Researcher: What is the target, and where does the binder sit?

Modeller: It is sialate O-acetylesterase from Clostridioides difficile. The site spans hydrophobic strands, flanking helices and polar loops. Every structure and outcome here is computed by prediction, not measured.

Researcher: The target sequence is MENIDVFLLIGQSNARGLGNPKESIIPNENCFEYLSTDEIINMRCELETSEGDGTIAPAFSNEWNKLTGNKVCFIHNAKDGSRIKNWNHDNNWFLNDTIEKFNTGCTTLSKHYNIENKYVIWIQGESDAKYGSDVLYYKESLKKIAYRLKEECMIDKML

The starting 84-residue minibinder is NRSSSLRSIFLRAFKALYEEYKKNNGDDDDFDDIDDDFFDNVSDDEDYDKALVFVLRMLSKKMTEEQARIVVAIYRDVFKEIFD

Predicted starting complex, target first:
């Protein structure tokens, strides 16, 4: 089976700075997205939860594929406007849902590919900065989130 | 070693994002202080942190540079502790 690297893109992953999907780099045939419908598709210039905005995934994936020789799959679960406490409160709905989607996606991917590496790209903090969240609280919350991802998703590295 | 090699790959992927950003935004006044070869000259942890600050601000235009620096410093400390 061919090698694939899997990227979990989570947090506050609006790509408004990159803006226009029609101006995005076109992803090559080695770039994929896993959808909440349990489907693996060729990557597009928008991800399932990006709401029509551009995303880091196409440009990042093309370059990653060129540099590593591995196929790339993104699994996206992001909440626009969220603060870190929304990922680490008592019921942990977003984090639990994210872990389930990622692990189900990896199971489905492993039927077709050899998963070499599992990464998380964490893009979050805009709402916490806007509302002045306590720095120590943010740091401790992120430690809990990262630890859960490492242990429950077998993440190799978080970015 | 491995961590350094992985950073190099991420930086190249970030450079691809920067090139797309420039294509879509032209000369954005918010980022006039970023050299065209900024991502090519990243050689240490401080330069890597600056690259992450820039990426965060490209993706979230509502963050100030100071806010982004605080968040990136937290990212560095946490991710190093847990994964390195």
């Amino acid at each position: 089976m061919e090698n694939i690297d899997v990227f979990l893109l989570i947090g506050q992953s609006n790509a408004r700075g990159l803006g226009n999907p029609k101006e995005s780099i076109i992803p090559n045939e080695n770039c994929f997205e896993y959808l909440s419908t349990d489907e693996i598709i060729n990557m597009r210039c928008e991800l399932e939860t990006s709401e029509g905005d551009g995303t880091i995934a196409p440009a990042f994936s093309n370059e990653w594929n060129k540099l590593t020789g591995n196929k790339v799959c993104f699994i996206h679960n992001a909440k626009d406007g969220s603060r870190i406490k929304n990922w680490n409160h008592d019921n942990n709905w977003f984090l639990n849902d994210t872990i389930e989607k990622f692990n189900t996606g990896c199971t489905t991917l492993s039927k077709h590919y050899n998963i070499e590496n599992k990464y998380v790209i964490w893009i979050q903090g805009e709402s916490d900065a806007k509302y002045g969240s306590d720095v120590l609280y943010y740091k401790e919350s992120l430690k809990k989130i990262a630890y859960r991802l490492k242990e429950e998703c077998m993440i190799d590295k978080m970015l | 070693n491995r961590s350094s090699s992985l950073r190099s790959i991420f930086l190249r992927a970030f450079k691809a994002l920067y090139e797309e950003y420039k294509k879509n935004n032209g000369d954005d006044d918010d980022f006039d202080d970023i050299d065209d070869d900024f991502f090519d000259n990243v050689s240490d942890d401080e330069d890597y942190d600056k690259a992450l600050v820039f990426v965060l601000r490209m993706l979230s235009k509502k963050m100030t540079e100071e806010q982004a620096r605080i968040v990136v410093a937290i990212y560095r400390d946490v991710f190093k502790e847990i994964f390195d």

Let "position" always mean the binder, and names like W64 the target. What about R to K at position 12 with Y to Q at position 75?

Modeller: The arginine touches L67; the tyrosine meets W122, Y138, L142 and the Q124 backbone. The calculation favors this variant, which becomes the parent. Lysine keeps L67, while glutamine hydrogen-bonds to both the Q124 backbone and Y138, plausibly suiting this partly polar spot.

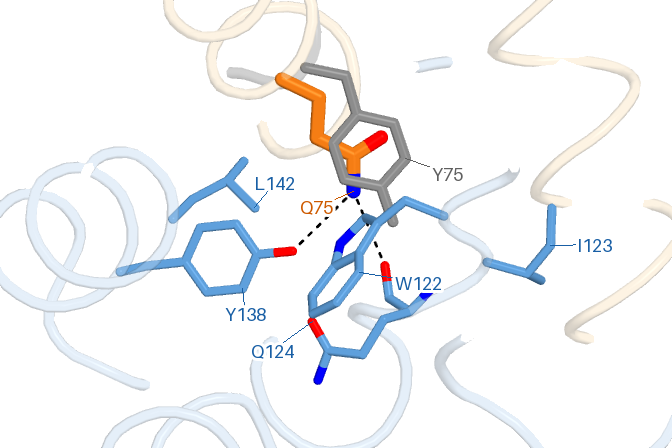
Y to Q at position 75 near W122, Q124 and Y138, with the old side chain gray, the new orange and target residues blue. The close-ups each come from a single predicted structure, whose polar contacts are dashed; the text follows the consensus of the predictions, so the two can differ.

Researcher: V to A at position 71 with V to R at position 78?

Modeller: The first valine grazes Y138; the second lies against K139, L142 and K143. This pair is strongly disfavored. Alanine loses contact, and arginine, despite a backbone hydrogen bond, brings positive charge beside K139, probably causing repulsion.

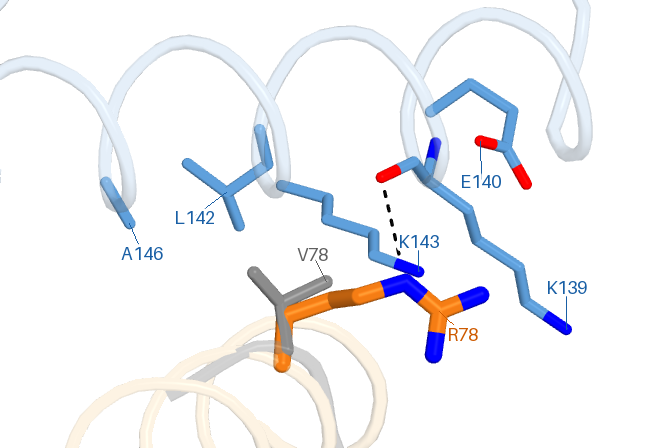
V to R at position 78 near K139, L142 and K143.

Researcher: F to Y at position 10, E to I at 20, Y to F at 21 and M to D at 63?

Modeller: The originals touch F60 and W64, I25, G17, and E126, respectively. The calculation has no preference, so the parent stays. The binder shifts: tyrosine reaches I121 and I123, isoleucine meets E23, and positions 21 and 63 disengage. Gains may offset losses.

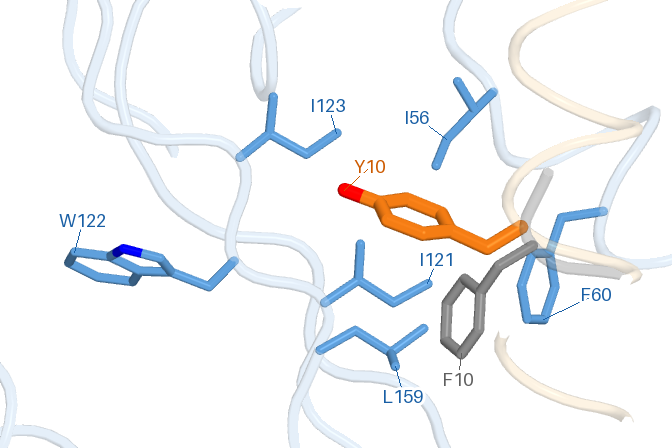
F to Y at position 10 near F60, I121 and I123, with the old binder overlaid on the new pose.

Researcher: S to D at position 60 with I to E at position 70?

Modeller: Serine touches E126; isoleucine has no lasting partner. The variant is favored and carried forward. Aspartate forms a salt bridge with K130, a possible contributor, while glutamate brushes V135.

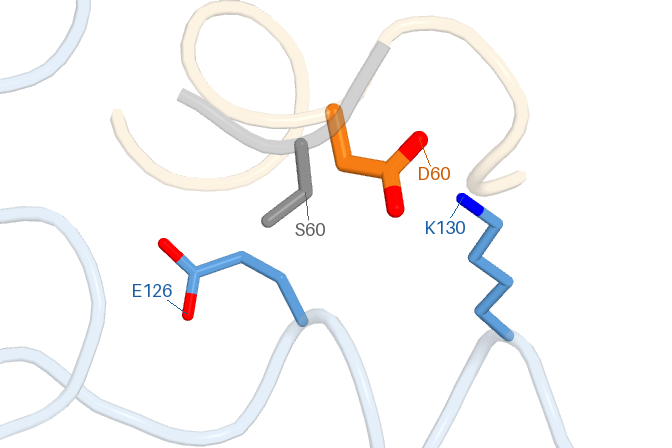
S to D at position 60 near E126 and K130, with the old binder overlaid on the new pose.

Researcher: F to Y at position 14 with D to E at position 77?

Modeller: Phenylalanine rests on L18 and I56; aspartate scarcely reaches K139. Favored by the calculation, both substitutions join the parent. Tyrosine hydrogen-bonds to N14 and glutamate pairs with K139, probably thanks to the added hydroxyl and longer reach.

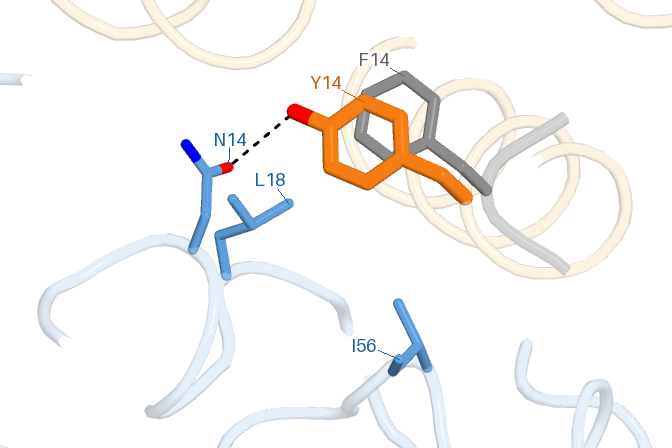
F to Y at position 14 near N14, L18 and I56.

Researcher: A to E at position 16 with V to I at position 71?

Modeller: Alanine grazes I25 and A59; valine contacts A129 and Y138. The result is level, leaving the parent unchanged. Glutamate settles against I25 and A59, and isoleucine against G125 and Y138, perhaps balancing a lost K130 salt bridge.

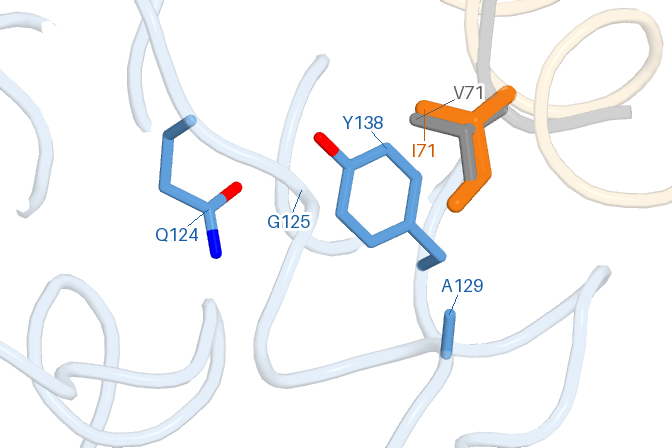
V to I at position 71 near G125, A129 and Y138.

Researcher: A to E at position 16 with N to E at position 24?

Modeller: Alanine skims I25 and A59, and asparagine touches N20. Again it is a tie. Closer packing at position 16 and a hydrogen bond to N20 apparently add little.

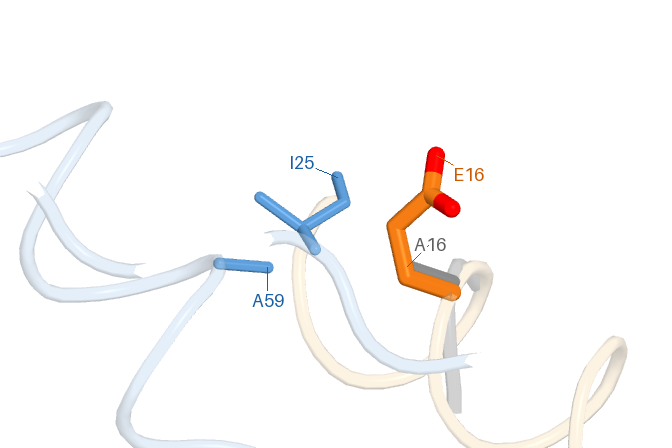
A to E at position 16 near I25 and A59.

Researcher: R to I at position 2, L to V at 52, Q to E at 67 and I to A at 74?

Modeller: Arginine meets W64 and E116, leucine has no steady partner, glutamine hydrogen-bonds to the A129 backbone, and isoleucine touches Y138 and K139. The calculation strongly disfavors this set. Alanine keeps both neighbors, but position 2 detaches and hydrogen bonds to A129 and N14 vanish. These losses may add up.

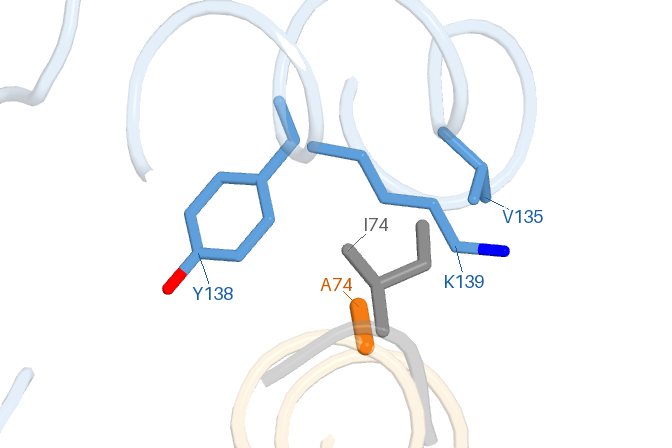
I to A at position 74 near Y138 and K139.

Researcher: E to K at position 20 with K to G at position 62?

Modeller: Glutamate hydrogen-bonds to S24 and the N20 backbone; the old lysine makes no regular contact. This variant is disfavored. The new lysine engages only E23, glycine stays free, and position 14 loses N14. Charge reversal or a looser binder loop could be responsible.

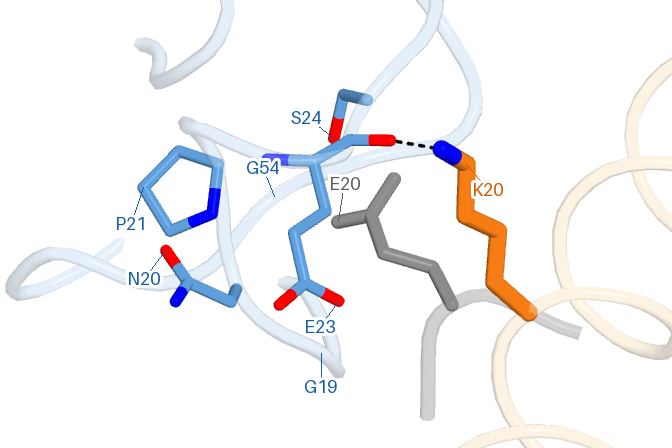
E to K at position 20 near N20, E23 and S24.

Researcher: L to M at position 6 with D to P at position 60?

Modeller: Leucine nestles among F7, W64, Y119, K157 and L159; aspartate pairs with K130. These are disfavored by a wide margin. Methionine loses F7 and K157, and proline loses K130. That salt bridge disappears in an earlier tie, so poorer packing or proline's rigidity may matter more.

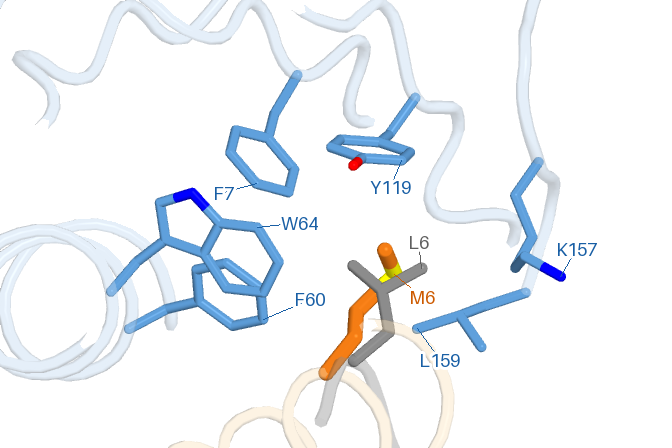
L to M at position 6 near F7, W64 and Y119.

Researcher: S to T at position 3 with Q to E at position 67?

Modeller: Serine brushes K157; glutamine hydrogen-bonds to A129. The calculation is indifferent. Threonine behaves like serine and glutamate only grazes A129, suggesting that hydrogen bond is dispensable.

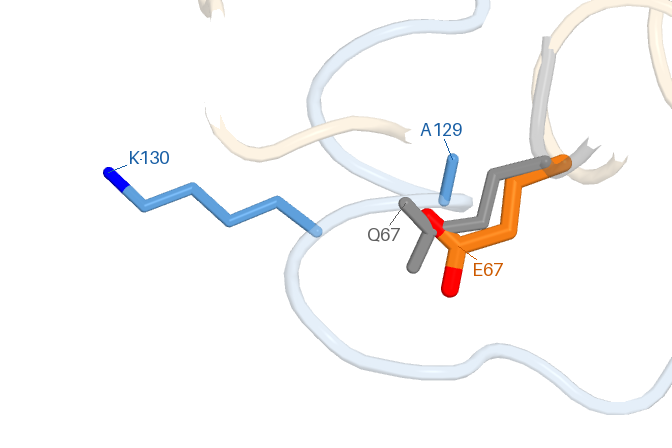
Q to E at position 67 near A129 and K130.

Researcher: I to V at position 9, V to I at 71, I to A at 74 and F to M at 79?

Modeller: Position 9 touches F60, E63, W64 and L67, positions 71 and 74 share Y138, and phenylalanine meets W122, L142, A146, M158 and L159. This combination is favored and becomes the parent. Isoleucine adds D128, while valine sheds L67, alanine Y138 and methionine A146. The helices may fit better overall, but no substitution earns individual credit.

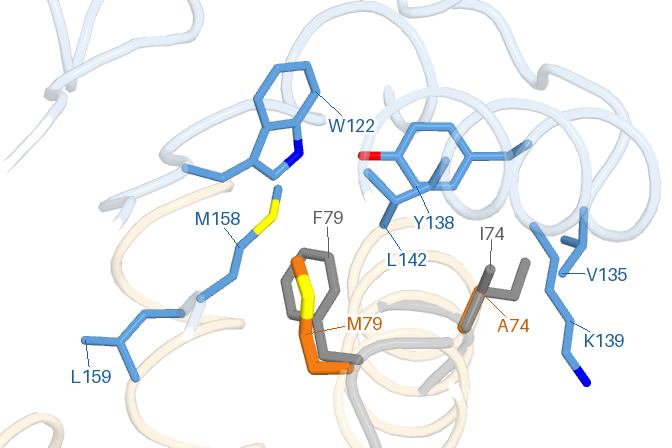
F to M at position 79 and I to A at position 74 near W122, K139 and L142.

Researcher: L to P at position 17 with E to M at position 20?

Modeller: Leucine contacts L18, T55 and I56; glutamate bonds to N20 and S24. The calculation disfavors the pair. Proline retains only L18, and methionine only E23. Proline probably disturbs the binder's first helix, which also loses N14.

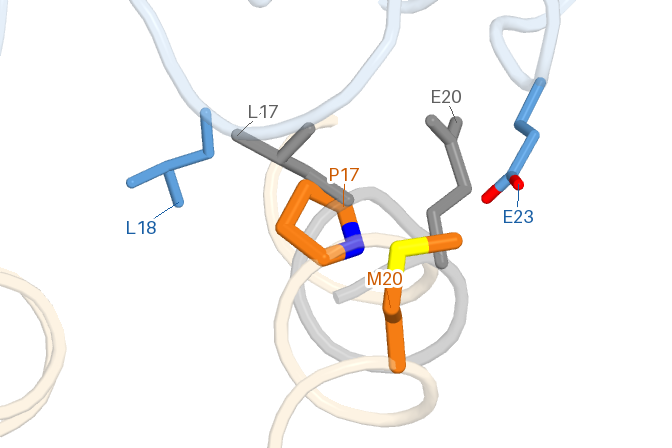
L to P at position 17 and E to M at position 20 near L18 and E23, with the old binder overlaid on the new pose.

Researcher: E to D at position 20 with N to T at position 24?

Modeller: Both originals contact N20, and glutamate also bonds to S24. Neither variant nor parent is preferred. Aspartate drops the hydrogen bonds, while threonine gains one to N20, possibly compensating.

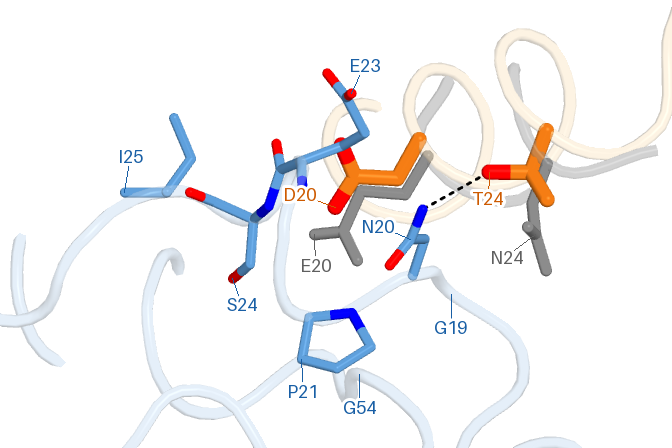
E to D at position 20 and N to T at position 24 near N20, E23 and S24.

Researcher: F to W at position 10, A to G at 74, V to T at 78 and E to D at 81?

Modeller: Phenylalanine sits among I56, F60, I121, I123 and L159; the others line K139 and K143. This set is disfavored. Tryptophan loses I121, glycine and threonine retreat from K139, and aspartate misses the K143 salt bridge. Crowding, shorter reach or a less stable helix could each contribute.

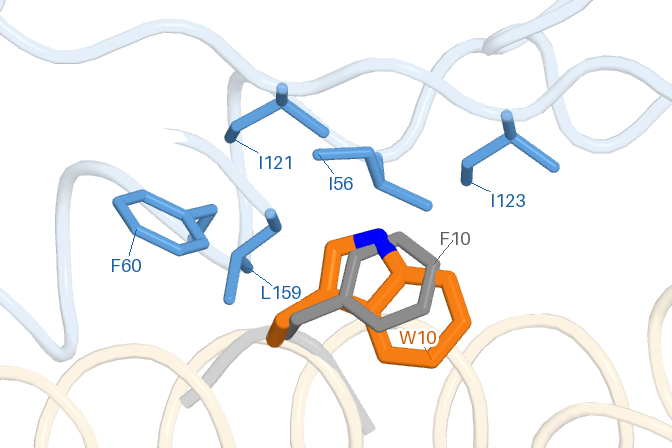
F to W at position 10 near F60, I121 and L159.

Researcher: K to R at position 12 with M to F at position 79?

Modeller: Lysine pairs with E63; methionine touches W122, L142, M158 and L159. The calculation finds little difference. Both replacements keep those partners, suggesting either positive residue and either hydrophobic one will serve.

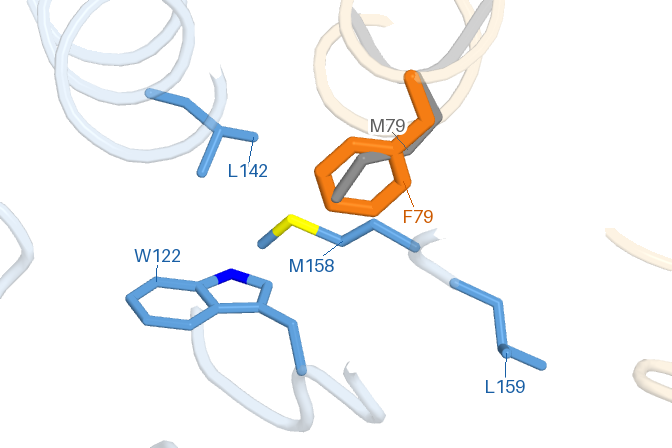
M to F at position 79 near W122, L142 and M158.

Researcher: A to V at position 74 with E to A at position 77?

Modeller: Both originals touch K139, glutamate through a salt bridge. The variant comes out even with the parent. Valine adds Y138, perhaps offsetting the lost charge pair.

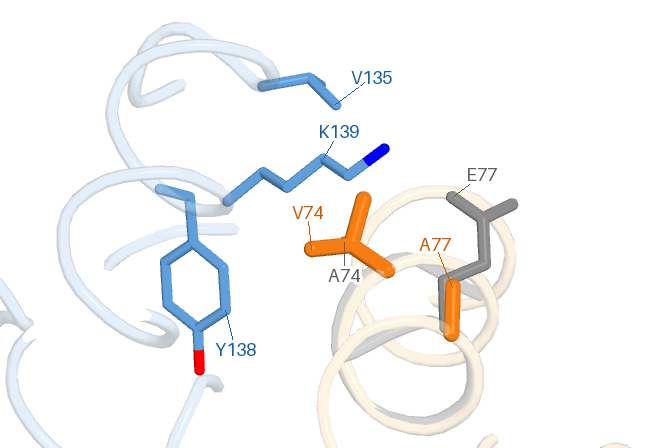
A to V at position 74 and E to A at position 77 near Y138 and K139.

Researcher: Which design is best overall?

Modeller: The last parent, strongly favored over the start and with a confidently predicted interface: NRSSSLRSVFLKAYKALYEEYKKNNGDDDDFDDIDDDFFDNVSDDEDYDKALVFVLRMLDKKMTEEQAREIVAAQREVMKEIFD

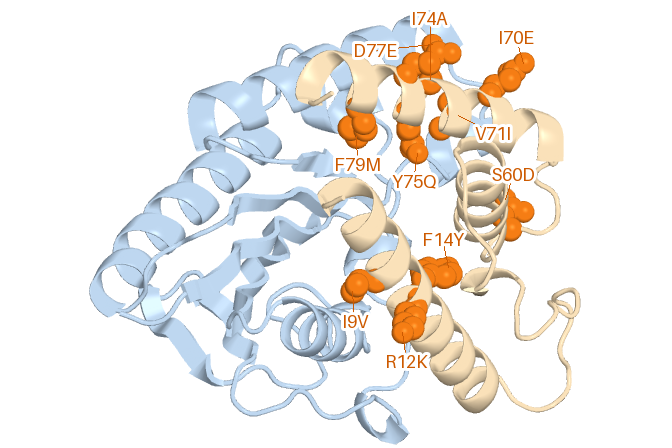
The final complex, with the target pale blue, the binder pale orange and substituted side chains as orange spheres.

Researcher: What does this target want from a binder?

Modeller: The predictions favor a hydrophobic center. Leucine at position 6, valine at 9, phenylalanine at 10 and leucine at 17 cover the surface around I56, F60, W64 and L159. Valine at position 78 and methionine or phenylalanine at 79 meet L142, while the untested isoleucine at 82 and phenylalanine at 83 reach K150.

Around that center, they favor hydrogen bonds from tyrosine at position 14 and glutamine at 75, and acidic residues at 60, 77 and 81 facing K130, K139 and K143, though not every salt bridge appears essential.

They argue against positive charge at positions 20 and 78, proline at 17 and 60, tryptophan at 10, and giving up leucine at 6 or arginine at 2. Each of those substitutions comes with others, so these warnings remain inferences.